The starting design was an antibody Fv whose heavy and light variable domains sat against a largely helical patch of a mobile element protein from Planctomycetia.

Target sequence: MTAAAFYKLVLALWGEEWRPELRKLLEAHGHSYSRQSVWNWKAGKSPVPDPVAFILEAERKRRKEVSQSPDSTHQPRKEAP

Starting design: VH: QVQLQQPGTDLVKPGASVKLSCKASGYTFTDYDMHWVKQRPGQGLEWIGNIDPYNGETNQNEKFKNKATLTVDKSSSTAYMHLSSLTSEDSAVYYCAIEKNEYLYWGQGTTLTVSS VL: DIVMTQSQKFMSTSVGDRVSVTCKASQNVQSFLAWYQQKPGQSPKALIYSASKRASGVPDRFTGSGSGTDFTLTISDVQSEDLTEYFCEQRFDPELTFGGGTKLEIK

Folding the sequences together gives this model.
Amino acid sequence: MTAAAFYKLVLALWGEEWRPELRKLLEAHGHSYSRQSVWNWKAGKSPVPDPVAFILEAERKRRKEVSQSPDSTHQPRKEAP
Amino acid sequence: QVQLQQPGTDLVKPGASVKLSCKASGYTFTDYDMHWVKQRPGQGLEWIGNIDPYNGETNQNEKFKNKATLTVDKSSSTAYMHLSSLTSEDSAVYYCAIEKNEYLYWGQGTTLTVSS
Amino acid sequence: DIVMTQSQKFMSTSVGDRVSVTCKASQNVQSFLAWYQQKPGQSPKALIYSASKRASGVPDRFTGSGSGTDFTLTISDVQSEDLTEYFCEQRFDPELTFGGGTKLEIK
Repeated sequence: MTAAAFYKLVLALWGEEWRPELRKLLEAHGHSYSRQSVWNWKAGKSPVPDPVAFILEAERKRRKEVSQSPDSTHQPRKEAP
Repeated sequence: QVQLQQPGTDLVKPGASVKLSCKASGYTFTDYDMHWVKQRPGQGLEWIGNIDPYNGETNQNEKFKNKATLTVDKSSSTAYMHLSSLTSEDSAVYYCAIEKNEYLYWGQGTTLTVSS
Repeated sequence: DIVMTQSQKFMSTSVGDRVSVTCKASQNVQSFLAWYQQKPGQSPKALIYSASKRASGVPDRFTGSGSGTDFTLTISDVQSEDLTEYFCEQRFDPELTFGGGTKLEIK
């Protein structure tokens, strides 16, 4: 995941409030990163870690499936085993 | 709305120390980094450093490494900057500011005067 | 350190005019640039972020342009309250650096 792709994706997911929302998402998956690390990913000074890229793509897919579902339950679907 | 409350002025003697405060309200204190900036006539704006209120982690300008110490108190939503070994060069306006929406929201500043 | 240079410390203009304030970075900062307005005795207020996006509540007469190393803040239809000081800031490096400022004065 490039720096440009990372930044475009977090803006698409959360808008301008993306920094605290990204922290919440990553911590829910057992990851804790400094704000300096996040800054370096956005600026392209460090590569986006593979776990972060994977979690972000999974969240994008989850939101696409929810927005296309006629089901009103709003429960996020688990990945199939 | 973001509000950052700083005391307006502080007067101290050379060689002393001071602890400048910045009380935050109108947002979740631990969600955003707190920055500190020095402003003197003729030297413009100088970034001192920042602190992540969530975990206390800091990044500082090397120029201020031995001058300024940044801390937070989560329970009072207050950030602090401790300035040591004060000289007349430390006389300035000191701003706290939060980074939100890819720019800084500034406090009103504290005018520090170090007078012999 | 990324040095931000505002080559003109003072610019003369008139109410109703169009004026452009320039800012140059010593290295590529992409679009990670903000513009601030500061009135005497007051703290800075954000005008522009991400080089060209207006901060909340900022009038349409303020526009930002540029990327990389060369940036411009343009004020169309200058008002009397606009005759004050403007700073650029790079946010590409987390060690933030600021331009030296440009004061707009009445002609």

All complexes described here were computer models, so the contacts and binding outcomes were predicted rather than measured. Binder residues carry the prefix H: or L:, numbered sequentially along each chain, and unprefixed residues belong to the target.

The heavy chain made mostly charged contacts. H:Asp33 and H:Asp52 formed salt bridges with Arg35, and H:Asp52 also reached Arg23. In CDR-H3, H:Glu99 paired with Arg19, H:Lys100 with Glu17, and H:Glu102 with Arg19 and Lys42. The light chain's CDR-L3 gathered around Trp39, with L:Asp93 paired to Lys45. This design was the first parent sequence, meaning the best so far, on which each candidate was built and against which it was judged.

## Candidate 1

Two CDR-H3 swaps, H:glutamate 99 to aspartate and H:asparagine 101 to serine, gave a candidate predicted to bind better. The shorter H:Asp99 gave up the Arg19 salt bridge and only grazed Trp39. H:Asn101 had rested on Glu16, whereas H:Ser101 nestled against Glu17, Trp18 and Arg19 and hydrogen-bonded to the backbone of the latter two. That close fit may have outweighed the lost charge pair, although neither swap was tested alone. Both entered the parent sequence.

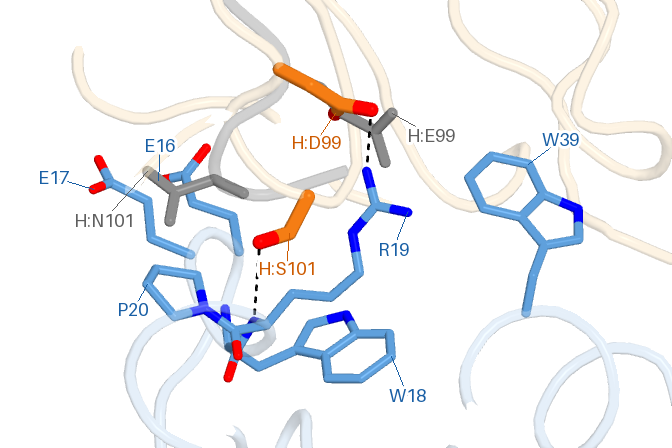
The swaps to H:Asp99 and H:Ser101 near Glu16 to Pro20 and Trp39, with the old binder laid onto the new pose, old side chains gray, new ones orange and target residues blue. The close-ups each come from a single predicted structure, whose polar contacts are dashed; some don't hold up in repeat predictions, and the text doesn't count them.

## Candidate 2

With H:aspartate 33 to tyrosine and H:aspartate 99 to leucine, the candidate scored far below the parent sequence. No reliable binding pose emerged, so the new contacts could not be read. Losing the salt bridge from H:Asp33 to Arg35 was a plausible cause, but both swaps replaced a small acid with a larger neutral group, and either could have been responsible.

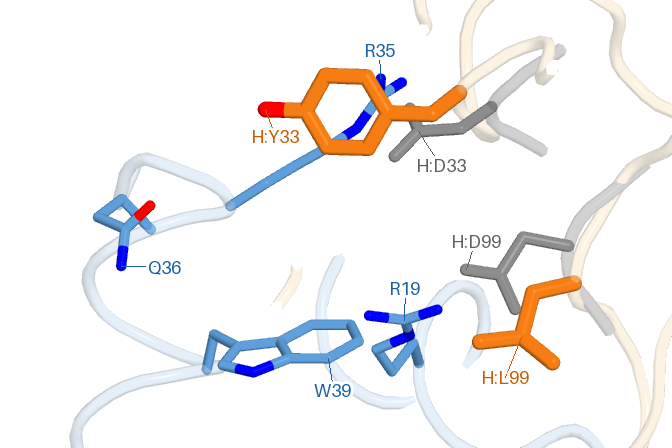
The swaps to H:Tyr33 and H:Leu99, laid onto the earlier pose near Arg19, Arg35, Gln36 and Trp39.

## Candidate 3

Swapping H:tyrosine 32 to tryptophan and L:proline 94 to histidine left predicted binding about the same. In CDR-H1, the larger ring lost the hydrogen bond to Glu17 but lay across Glu17, Arg19 and Pro20. L:His94 touched Gln36 where the proline had touched Trp39. These exchanges brought no net benefit, and the parent sequence stayed.

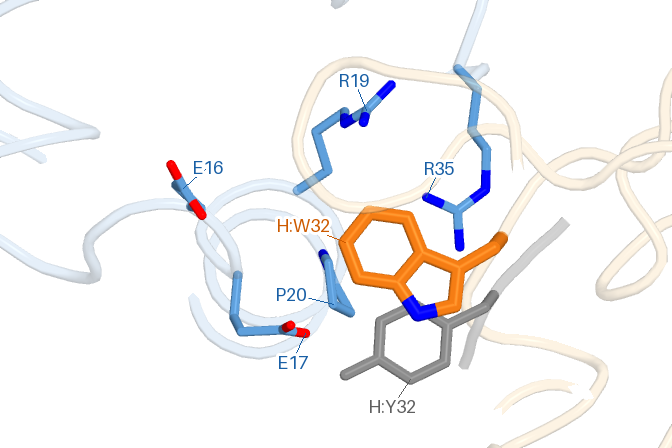
The swap to H:Trp32 beside Glu17, Arg19 and Pro20.

## Candidate 4

The combination of H:tyrosine 54 to tryptophan and L:proline 94 to leucine scored level with the parent sequence. In CDR-H2, one aromatic ring replaced another against Arg23, while L:Leu94 kept the Trp39 contact and added Gln36. Both sites appeared to accept extra bulk without rewarding it, and neither swap was kept.

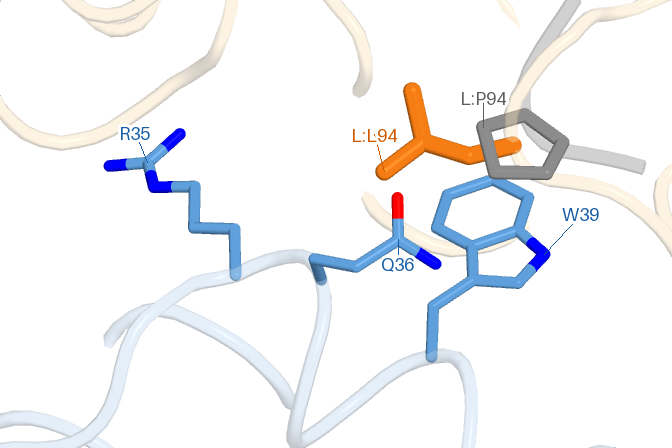
The swap to L:Leu94 near Arg35, Gln36 and Trp39.

## Candidate 5

H:tyrosine 32 to methionine, together with H:serine 101 to glycine, made little difference to predicted binding. Methionine still covered Pro20 but lost the hydrogen bond to Glu17. Glycine gave up the serine's packing, retaining a hydrogen bond to Arg19 through its own backbone. New backbone bonds from H:Thr30 to Arg35 and H:Glu102 to Glu16 may have compensated. The parent sequence was unchanged.

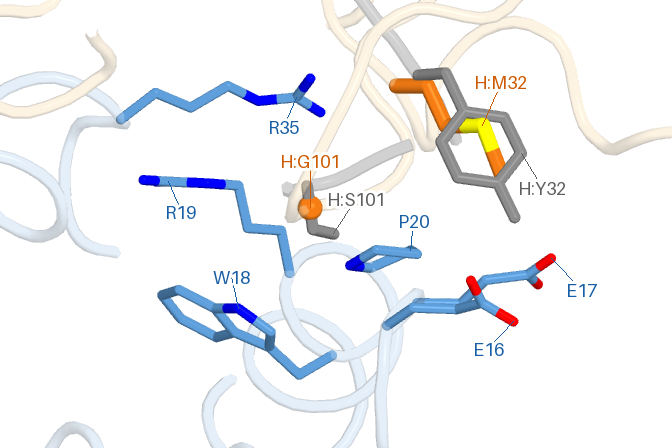
The swaps to H:Met32 and H:Gly101 along Glu16 to Pro20.

## Candidate 6

A candidate carrying H:lysine 100 to glycine and H:glutamate 102 to proline was predicted to bind far worse. Glycine removed the salt bridge to Glu17. In the parent sequence, H:Glu102 by now hydrogen-bonded to Tyr7 and Trp18 and lay against both, as well as Leu11 and Glu16. Proline, whose ring cannot form such bonds, touched only Glu16. Two anchors had disappeared together, so their separate costs were unknown.

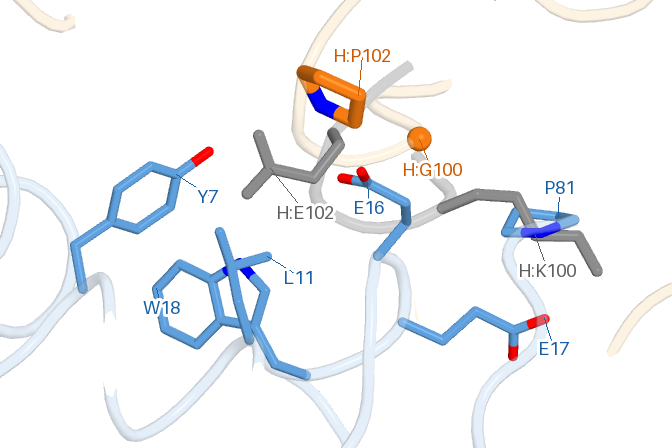
The swaps to H:Gly100 and H:Pro102 among Tyr7, Leu11, Glu16, Glu17 and Trp18.

## Candidate 7

Pairing H:lysine 100 to arginine with H:serine 101 to glycine put the candidate far below the parent sequence. Arginine preserved the Glu17 salt bridge but not the lysine's packing, and glycine again held only Arg19. Since that glycine had been tolerated in candidate 5, the bulkier arginine, or its combination with a more flexible loop, was the likelier problem.

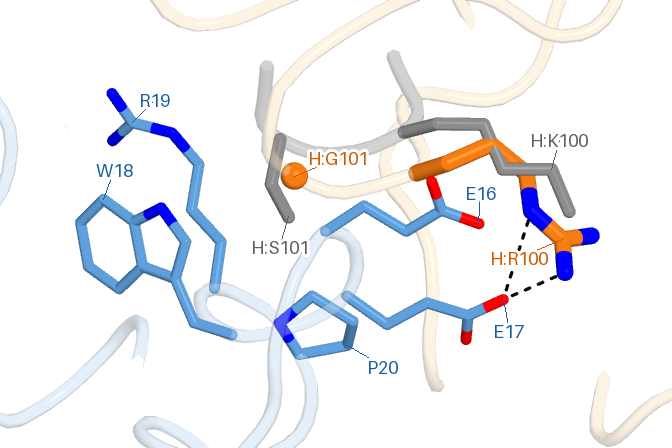
The swaps to H:Arg100 and H:Gly101 beside Glu17, Trp18 and Arg19.

## Candidate 8

After H:serine 101 to glutamate and L:proline 94 to arginine, the candidate was predicted to bind much worse. H:Glu101 merely brushed Glu16 and Glu17, the serine's hydrogen bonds vanished, and H:Glu102 lost its bond to Trp18. A long acid beside two target acids was probably a poor match in both size and charge. L:Arg94 lay against Gln36 and Trp39, though a cost there could not be excluded.

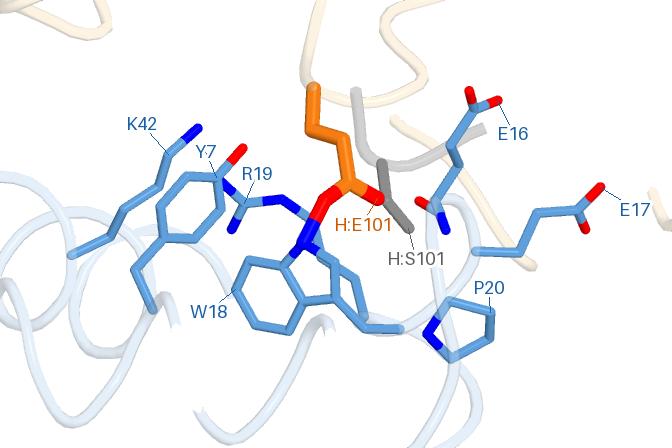
The swap to H:Glu101 near Glu16, Glu17, Trp18 and Arg19.

## Candidate 9

The single swap of H:tyrosine 32 to phenylalanine scored above the parent sequence. Removing the hydroxyl eliminated the hydrogen bond to Glu17, while the ring stayed on Pro20. That bond thus seemed dispensable, as the tryptophan and methionine candidates had suggested, but the contacts did not explain an actual gain. H:Phe32 was carried forward.

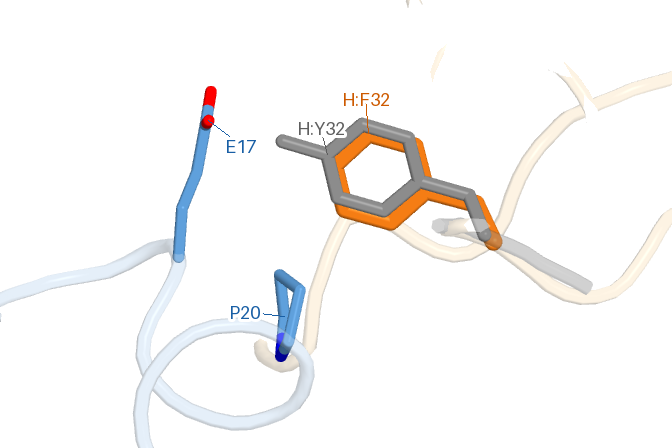
The swap to H:Phe32 beside Glu17 and Pro20.

## Candidate 10

On its own, H:glutamate 102 to aspartate was predicted to bind far worse. The shorter acid kept the hydrogen bond to Tyr7 and formed salt bridges with Arg19 and Lys42, but lost the Trp18 bond and the packing against Tyr7, Leu11, Glu16 and Trp18. Neighboring H:Ser101 also lost its bond to Trp18. With the charge unchanged, the glutamate's extra methylene apparently supplied a reach and fit that new salt bridges could not replace.

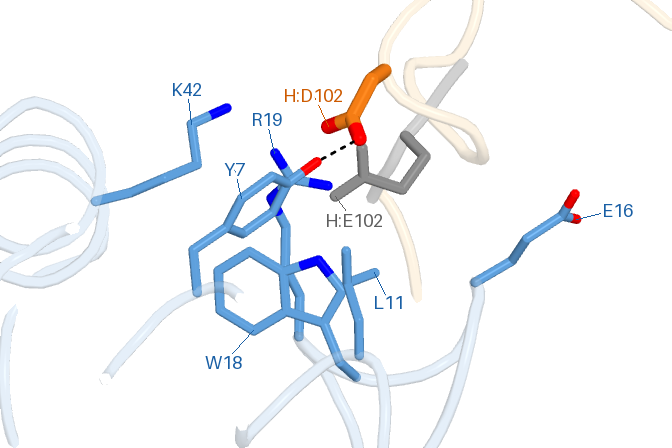
The swap to H:Asp102 among Tyr7, Leu11, Trp18, Arg19 and Lys42.

## Candidate 11

Swapping H:tyrosine 54 to lysine and L:phenylalanine 92 to tyrosine yielded a candidate predicted to bind better. H:Tyr54 had by now only skimmed Arg23. The lysine lay along it, despite their like charges, and formed a salt bridge with Glu27, while H:Glu57 gained a salt bridge and a backbone hydrogen bond to Arg35. L:Tyr92 covered Ala43 and Lys45 as phenylalanine had. The new contacts pointed toward CDR-H2 without isolating its contribution, and both swaps joined the parent sequence.

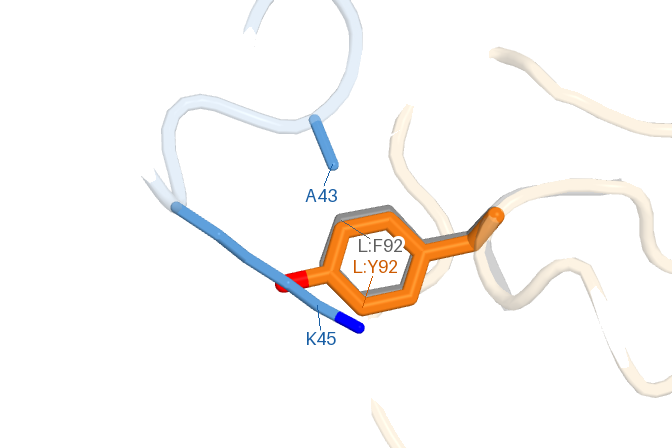
The swap to L:Tyr92 beside Ala43 and Lys45.

## Candidate 12

With L:serine 56 to arginine and L:arginine 91 to glutamine, the candidate fell far below the parent sequence. The CDR-L2 serine had hardly reached Glu16, and its replacement found no stable partner. L:Gln91 kept the backbone hydrogen bond to Lys42 but lost contact with Trp39, whose aromatic face suits an arginine's flat, charged tip. H:Ser101 also slipped from Glu17 and Trp18, suggesting that the disturbance extended across both chains.

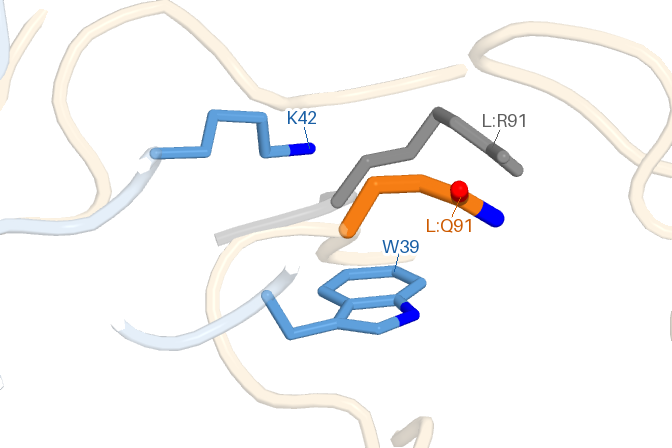
The swap to L:Gln91 near Trp39 and Lys42.

## Candidate 13

H:threonine 58 to isoleucine produced no clear change in predicted binding. Both side chains made only glancing contact with Arg35, so this CDR-H2 position probably lay too far out for added hydrophobicity to matter. The threonine remained.

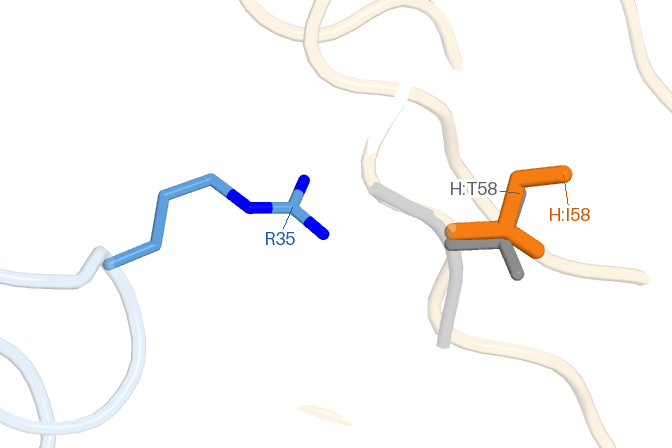
The swap to H:Ile58 near Arg35.

## Candidate 14

The swap of H:aspartate 31 to serine scored about even with the parent sequence. Serine lost the salt bridge to Lys24 and most of the contact with Pro20. Water competes for exposed charge pairs, which may explain why this one counted for little. The aspartate was retained.

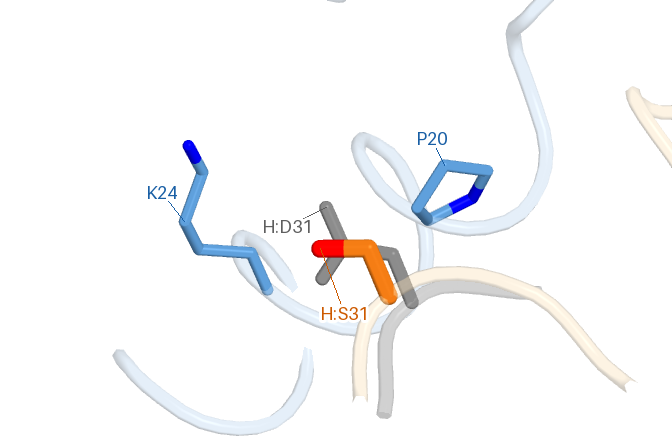
The swap to H:Ser31 near Pro20 and Lys24.

## Candidate 15

Together, H:aspartate 33 to glutamate and L:tyrosine 92 to aspartate were predicted to bind worse. The longer H:Glu33 still touched Arg35 but paired with Arg19 instead, and H:Glu57 also lost its Arg35 salt bridge. L:Asp92 made a backbone hydrogen bond to Trp39 but no longer covered Ala43 and Lys45. Either the weakened charge network or the missing ring could have caused the decline.

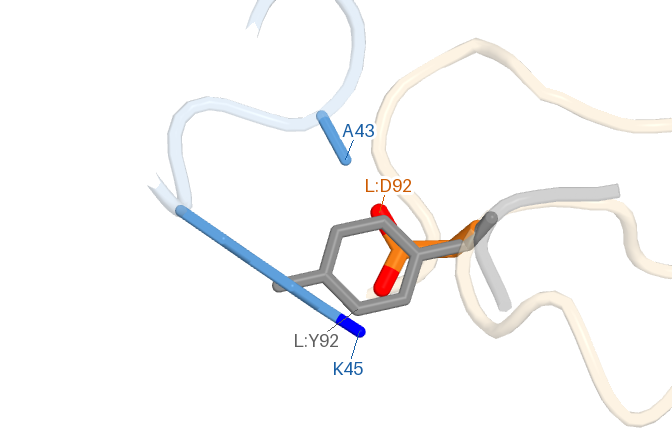
The swap to L:Asp92 near Ala43 and Lys45.

## Candidate 16

A candidate with H:serine 101 to lysine and L:proline 94 to leucine scored below the parent sequence. Lysine gained a salt bridge to Glu16 but gave up the bonds to the Trp18 and Arg19 backbone. H:Glu102 left its packing against Tyr7, Leu11 and Glu16 and paired with Arg19 and Lys42. L:Leu94 touched Gln36 and Trp39, as in the neutral candidate 4, so the lysine was the likelier cause. Even with a complementary charge, a long side chain seemed to unseat the loop.

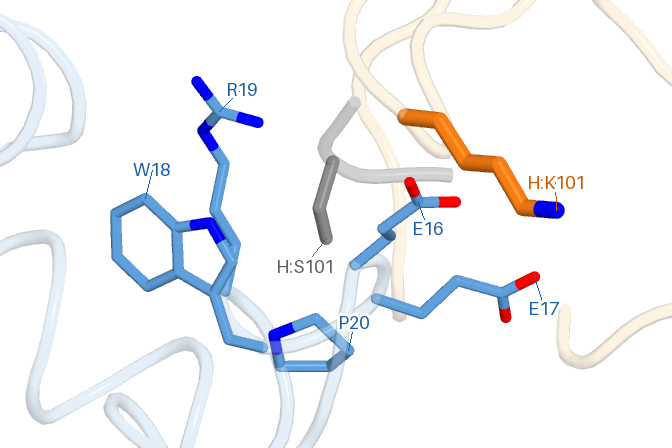
The swap to H:Lys101 along Glu16 to Pro20.

## Candidate 17

Returning H:phenylalanine 32 to tyrosine left predicted binding essentially unchanged. The hydrogen bond to Glu17 reappeared and the ring stayed on Pro20. The advantage seen in candidate 9 was therefore either uncertain or dependent on the surrounding sequence. The phenylalanine stayed.

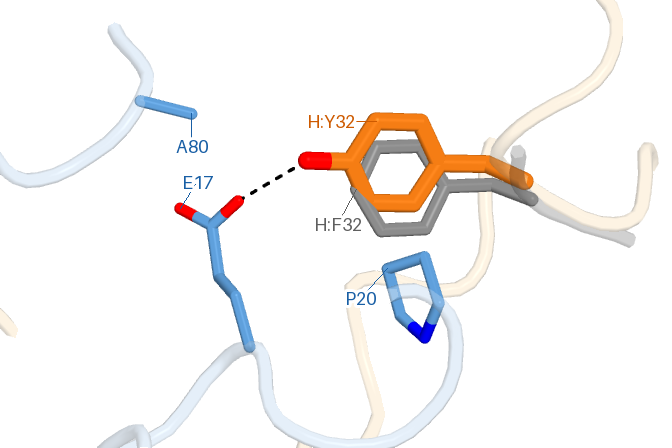
The swap to H:Tyr32 beside Glu17 and Pro20.

## What the predictions favored

The best design was candidate 11, carrying H:Phe32, H:Lys54, H:Asp99, H:Ser101 and L:Tyr92. It was predicted to bind far better than the starting design, with a confidently modeled interface.

Final design: VH: QVQLQQPGTDLVKPGASVKLSCKASGYTFTDFDMHWVKQRPGQGLEWIGNIDPKNGETNQNEKFKNKATLTVDKSSSTAYMHLSSLTSEDSAVYYCAIDKSEYLYWGQGTTLTVSS VL: DIVMTQSQKFMSTSVGDRVSVTCKASQNVQSFLAWYQQKPGQSPKALIYSASKRASGVPDRFTGSGSGTDFTLTISDVQSEDLTEYFCEQRYDPELTFGGGTKLEIK

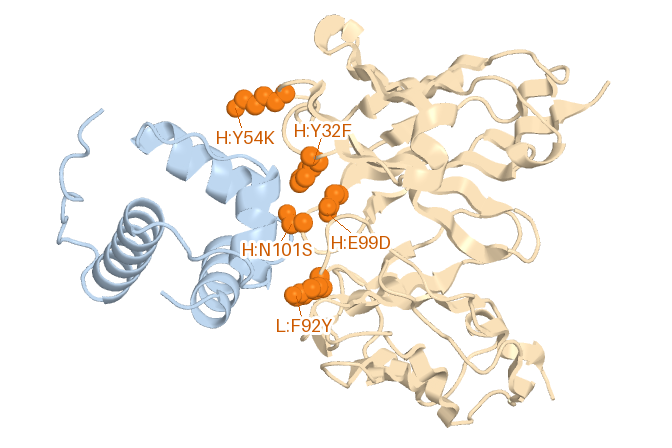
The whole final complex, with the target pale blue, the binder pale orange and side chains that differ from the start as orange spheres.

The predictions favored a closely fitted CDR-H3: H:Lys100 against Glu17, a small residue such as H:Ser101 beside the Trp18 and Arg19 backbone, and the full length of H:Glu102 reaching Tyr7, Leu11 and Trp18. With less certainty, because the evidence came from paired swaps, they favored H:Asp33 at Arg35, H:Lys54 at Glu27, L:Arg91 on Trp39 and an aromatic ring such as L:Tyr92 over Ala43 and Lys45. H:Asp31, H:Thr58 and L:Pro94 tolerated some change, as did H:Phe32, where every tested side chain covered Pro20.

The models argued against shortening H:Glu102, replacing H:Ser101 with a long charged residue, or stripping acids from around Arg35. Above all, they disfavored trading the snug fit of CDR-H3 for additional salt bridges.